# Reshaping a minibinder against a family 1 glycoside hydrolase

The target was a glycoside hydrolase family 1 protein from Bacillota.

Target sequence: MVLLHDSLHFETPLGLQKYGSWLHRDVVDFFLHYCETMFTRYKGKVRYWIPFNEINVMSTKPWMGGGIPSSTKESQFIGAFHQMLANAKAVTLAHEIDSENKVGMMYNGHFAYPNSPDPDDVQRTEEFMHKMQYYCEVLCRGKYPNYIKKELERENISLPFEEGDADTLYRGPVDFISYSYYLTHVIVKESPLEFSGLNGVKTGYKNQHVEQSEWGWSIDPKGLRYSLNYLYDRYQLPLMIVENGLGAVDTLTPDKKVHDDYRIAYLRSHIEEMKKAVAIDGVPLLGYMAWGPIDLIAASTGEMKKRYGFIYVDLDDEGNGTLERIKKDSFYWYKKVIASNGDDLT

Starting 92-residue binder: SDDFEDGLQAPGIAMSDDPDNPLLVQHSFYLNDDGNYLIVINEFFFDDDGVFHWTKTLLYFNSNHKLLKEIITEWSEDDDEATTTTYEYDDS

All structures and binding changes here are a model's predictions rather than experimental observations.

The binder's first strand paired backbone to backbone with target Arg47, Tyr48 and Ile50, and binder Asp17 formed a salt bridge with that arginine. The next two strands lay against the target's helical Phe30, Tyr34, Met38 and Tyr42. Each variant was made from the incumbent, the best design so far, and compared with it.

## 1. Positions 15 and 23

Methionine 15 to leucine came with leucine 23 to isoleucine. Met15, on the first strand, had packed against target Tyr48, Met240 and Met289, and loop residue Leu23 against target Val46. The pair was predicted to be damaging. No reliable pose emerged; altered branching may have spoiled either fit.

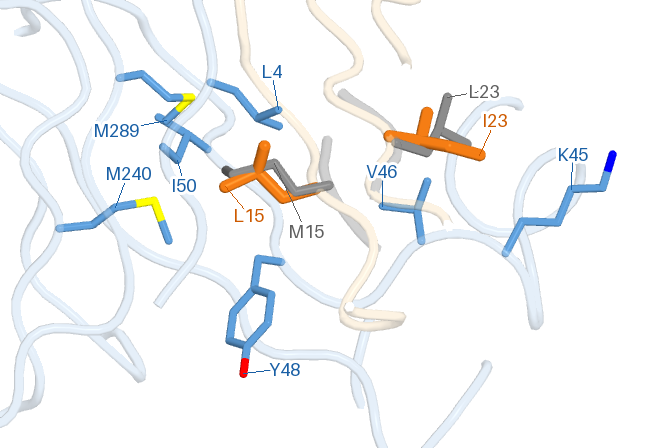
Methionine 15 to leucine and leucine 23 to isoleucine near target Val46, Tyr48 and Met240, with old side chains gray, new ones orange and target residues blue. The close-ups each come from a single predicted structure, whose polar contacts are dashed; the description keeps to bonds found in a majority of the models.

## 2. Position 15

Methionine 15 to phenylalanine alone probed the same Tyr48, Met240 and Met289 pocket. It was predicted to be tolerated, without displacing the incumbent. Phe15 kept that packing and the backbone hydrogen bonds, suggesting room for a ring.

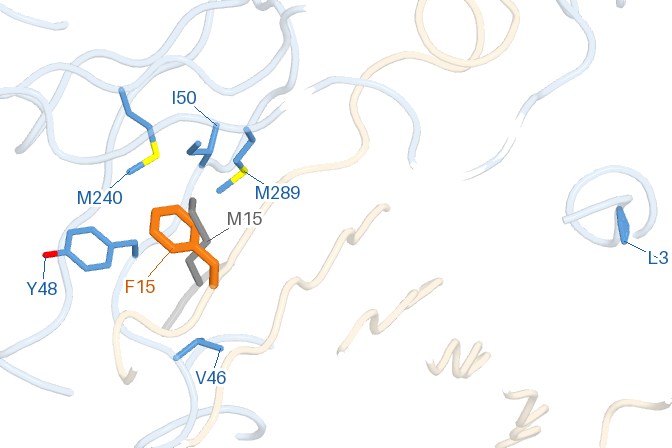
Methionine 15 to phenylalanine among target Tyr48, Met240 and Met289.

## 3. Position 31

Leucine 31 to tryptophan enlarged a second-strand residue resting on target Leu14 and Phe30. By the model, this variant was less likely to bind. Its placement was uncertain, perhaps because the indole was too bulky.

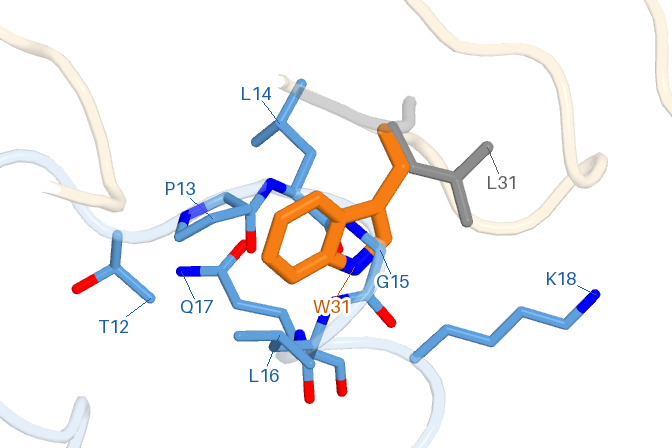
Leucine 31 to tryptophan, laid onto the earlier pose near target Leu14 and Leu16.

## 4. Positions 8 and 44

Leucine 8 to isoleucine accompanied phenylalanine 44 to tyrosine. Leu8, in a loop, had grazed target Met64, while third-strand Phe44 touched target Leu4. Predicted binding was essentially unchanged, so the incumbent stayed. In a shifted pose, Ile8 brushed target Gly66 and Tyr44 found no steady partner, suggesting the Leu4 contact was dispensable.

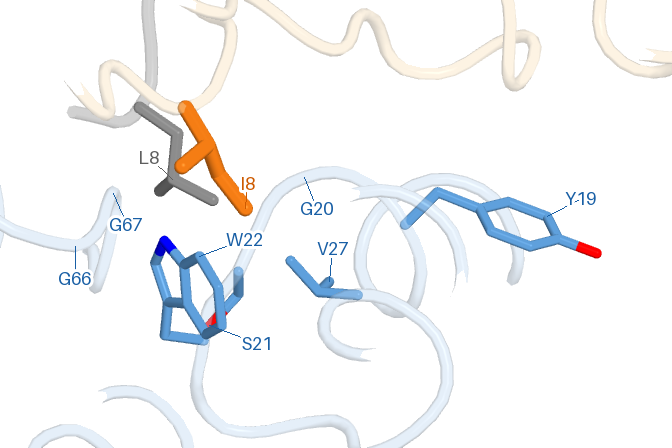
Leucine 8 to isoleucine near target Trp22 and Gly66.

## 5. Position 70

Glutamate 70 to tryptophan replaced a fifth-strand residue only lightly touching target Arg41. The edit was predicted to be damaging, and gave no dependable pose. Losing a negative charge near the arginine may have mattered.

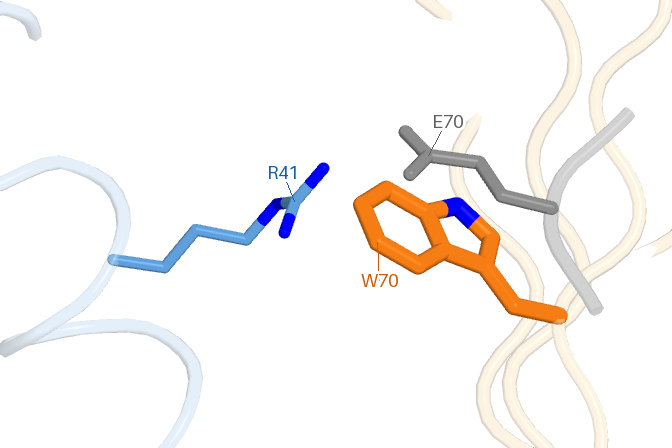
Glutamate 70 to tryptophan beside target Arg41.

## 6. Positions 31 and 32

Leucine 31 to methionine was combined with asparagine 32 to glutamate. Leu31 had contacted target Leu14 and Phe30; Asn32 had no consistent partner. Both together were predicted to be tolerated, though not carried forward. The pose shifted, Met31 retained only Phe30, and Glu32 met target Leu16. Flexible methionine apparently fitted where tryptophan had not.

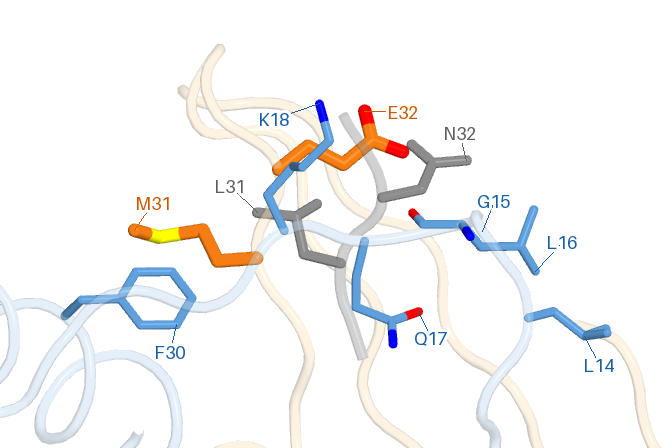
Leucine 31 to methionine and asparagine 32 to glutamate near target Leu14, Leu16 and Phe30.

## 7. Position 70

Glutamate 70 to alanine trimmed the side chain that skimmed target Arg41. The model made this variant less likely to bind, with no trustworthy pose. Since large and small replacements both fared worse, the missing carboxylate seemed a better explanation than crowding.

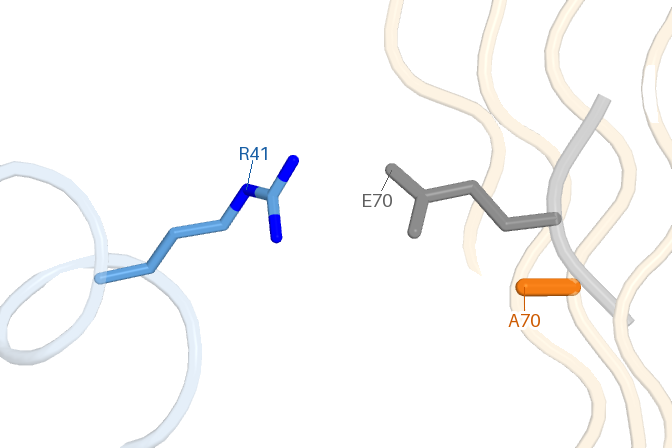
Glutamate 70 to alanine beside target Arg41.

## 8. Positions 6 and 10

Aspartate 6 to tyrosine joined alanine 10 to asparagine. Loop residue Asp6 had brushed target Thr12, and first-strand Ala10 lay against target Asn53. The variant was about as likely to bind, by the model, and was set aside. Tyr6 reached target Pro13 and Asn10 hydrogen-bonded to the Asn53 backbone. Binder Pro11 lost its bond to Asn53 as the pose moved, possibly cancelling the gains.

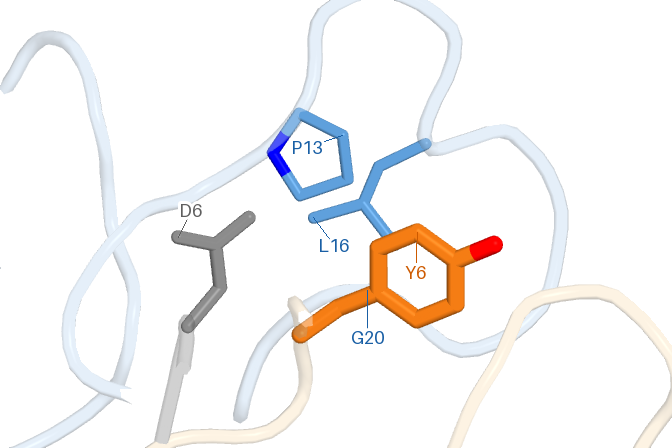
Aspartate 6 to tyrosine near target Pro13 and Leu16, with the old binder laid onto the new pose.

## 9. Positions 3 and 42

Aspartate 3 to glutamate came with asparagine 42 to histidine. Asp3, in a loop, had no lasting contact; third-strand Asn42 hydrogen-bonded to target Asp6. These edits were predicted to be neutral, leaving the incumbent in place. Neither new residue held a contact in the shifted pose, so that hydrogen bond probably contributed little.

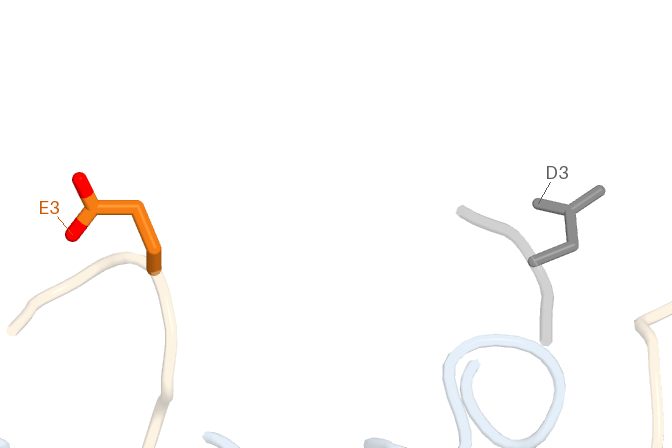
Aspartate 3 to glutamate, with the old binder laid onto the new pose and no target residue close enough to draw.

## 10. Positions 39 and 59

Isoleucine 39 to valine was paired with leucine 59 to tyrosine, on the third and fourth strands. Ile39 had just reached target Met38, and Leu59 target Arg41. The combination was predicted to be damaging. No convincing pose resulted, which such faint contacts did not explain.

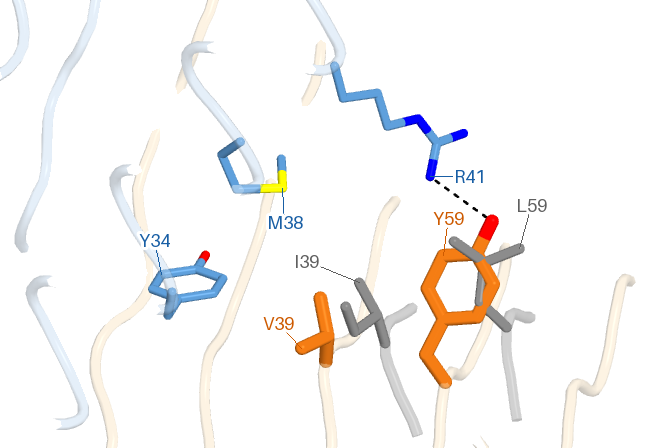
Isoleucine 39 to valine and leucine 59 to tyrosine near target Tyr34, Met38 and Arg41.

## 11. Positions 15 and 41

Methionine 15 to phenylalanine returned, with isoleucine 41 to alanine. Met15 had occupied the pocket beside target Tyr48, and third-strand Ile41 pressed on target Tyr42. This variant was more likely to bind, by the model, and became the incumbent.

Phe15 kept the pocket contacts, Ala41 only grazed target Met38 and Tyr42, and binder Ile39 settled onto Met38. Because Phe15 alone had been neutral, the gain probably required Ala41, whose smaller size may have let the sheet reseat against the helix.

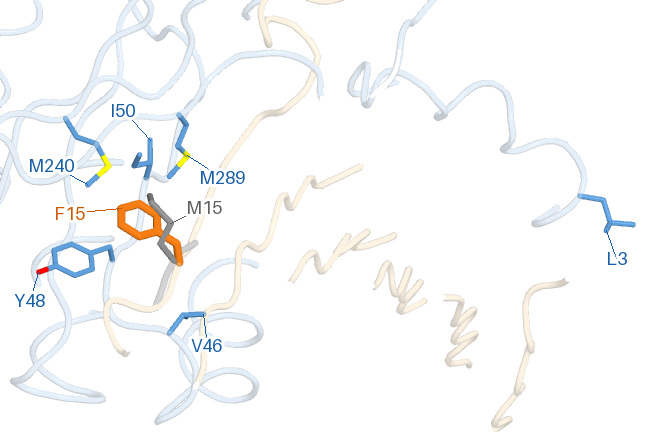
Methionine 15 to phenylalanine beside target Tyr48, Met240 and Met289.

## 12. Positions 9 and 27

Glutamine 9 to methionine accompanied histidine 27 to methionine. First-strand Gln9 had skimmed target Phe10 and Met64; second-strand His27 hydrogen-bonded to target Tyr34 and packed against it and Met38. The pair was predicted to be strongly advantageous, and both edits were kept.

As the pose adjusted, Met9 lay against target Gly20, Ser21, Trp22 and Val27, with a backbone hydrogen bond to Trp22. Met27 contacted target Met38 and Trp49, and binder Ala10 gained target Phe31 and Phe52. Flexible nonpolar side chains plausibly suited these largely hydrophobic surfaces, though neither edit was tested alone.

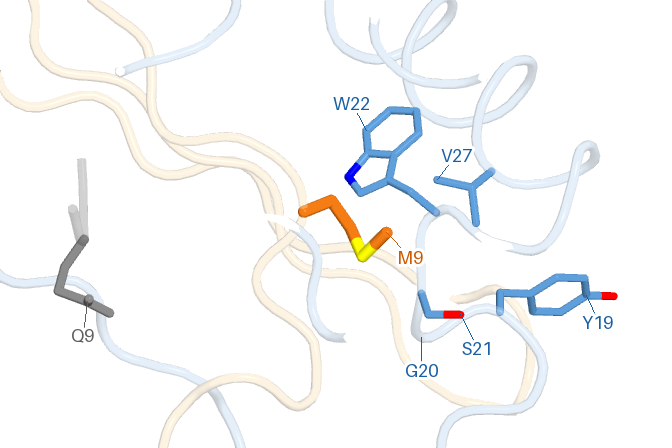
Glutamine 9 to methionine near target Trp22 and Val27, with the old binder laid onto the new pose.

## 13. Positions 9 and 14

Methionine 9 to tryptophan came with alanine 14 to isoleucine. Met9 had nestled by target Trp22 and Val27, and Ala14 against target Val46 and Trp49. By the model, the variant was far less likely to bind, so the incumbent remained. The binder took a different pose, with Trp9 at target Val242 and Trp291 and Ile14 making a backbone hydrogen bond to target Asn341. Either enlargement may have overcrowded the first strand's seat.

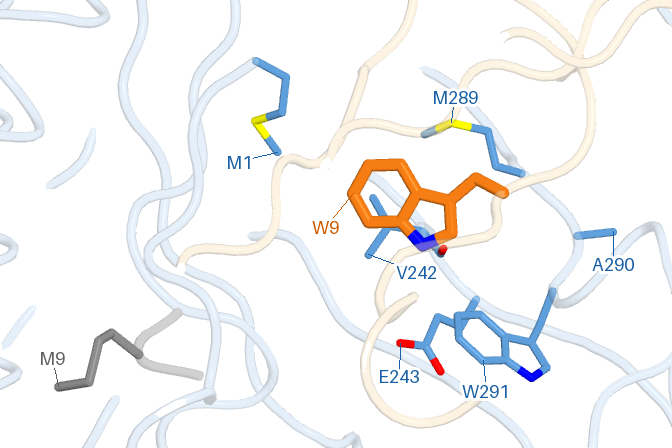
Methionine 9 to tryptophan near target Val242 and Trp291, with the old binder laid onto the new pose.

## 14. Position 11

Proline 11 to serine changed a first-strand residue that packed on target Asn53 and shared a backbone hydrogen bond with it. The edit was predicted to be advantageous and was retained. The pose shifted, and Ser11 kept the bond without the packing. Serine has the backbone NH that proline lacks, and may have let the strand pair more comfortably.

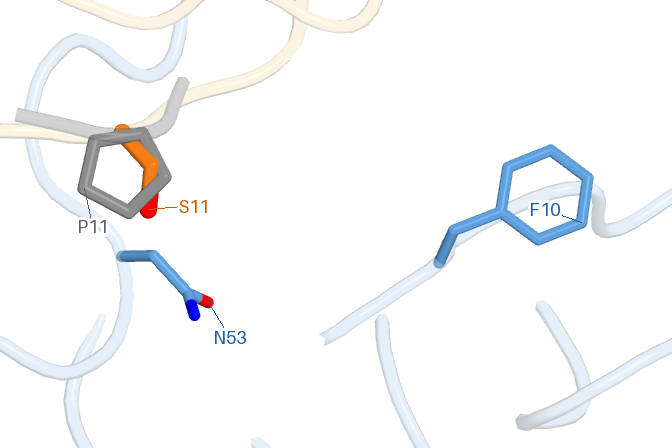
Proline 11 to serine near target Phe10 and Asn53.

## What this target wants

That last variant was the overall best, carrying Met9, Ser11, Phe15, Met27 and Ala41. It was far more likely to bind than the start, by the model, with a confidently predicted interface.

Final binder: SDDFEDGLMASGIAFSDDPDNPLLVQMSFYLNDDGNYLIVANEFFFDDDGVFHWTKTLLYFNSNHKLLKEIITEWSEDDDEATTTTYEYDDS

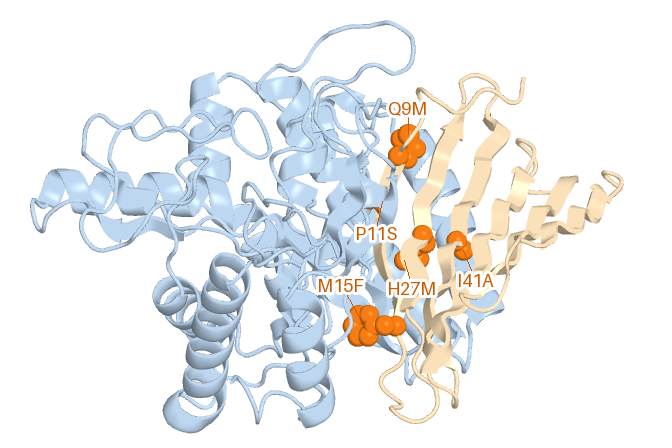
The final complex, with target pale blue, binder pale orange and side chains differing from the start as orange spheres.

The predictions favored a first strand paired with target Arg47, Tyr48, Ile50 and Asn53. Along it, the binder did best with methionine at 9, alanine at 10 and 14, serine at 11, and hydrophobic Ile13 and Phe15 reaching target Met289.

Across the target helix, they favored nonpolar binder residues at 27, 29, 31 and 39, with a small one at 41. Acidic binder residues Asp17 and Glu70 formed salt bridges with target Arg47 and Arg41, respectively, in the final model.

They disfavored tryptophan at 31, removing the charge at 70, and enlarging 9 and 14 together. The pairs Leu15 with Ile23 and Val39 with Tyr59 also lowered predicted binding, though which member was responsible remained unresolved.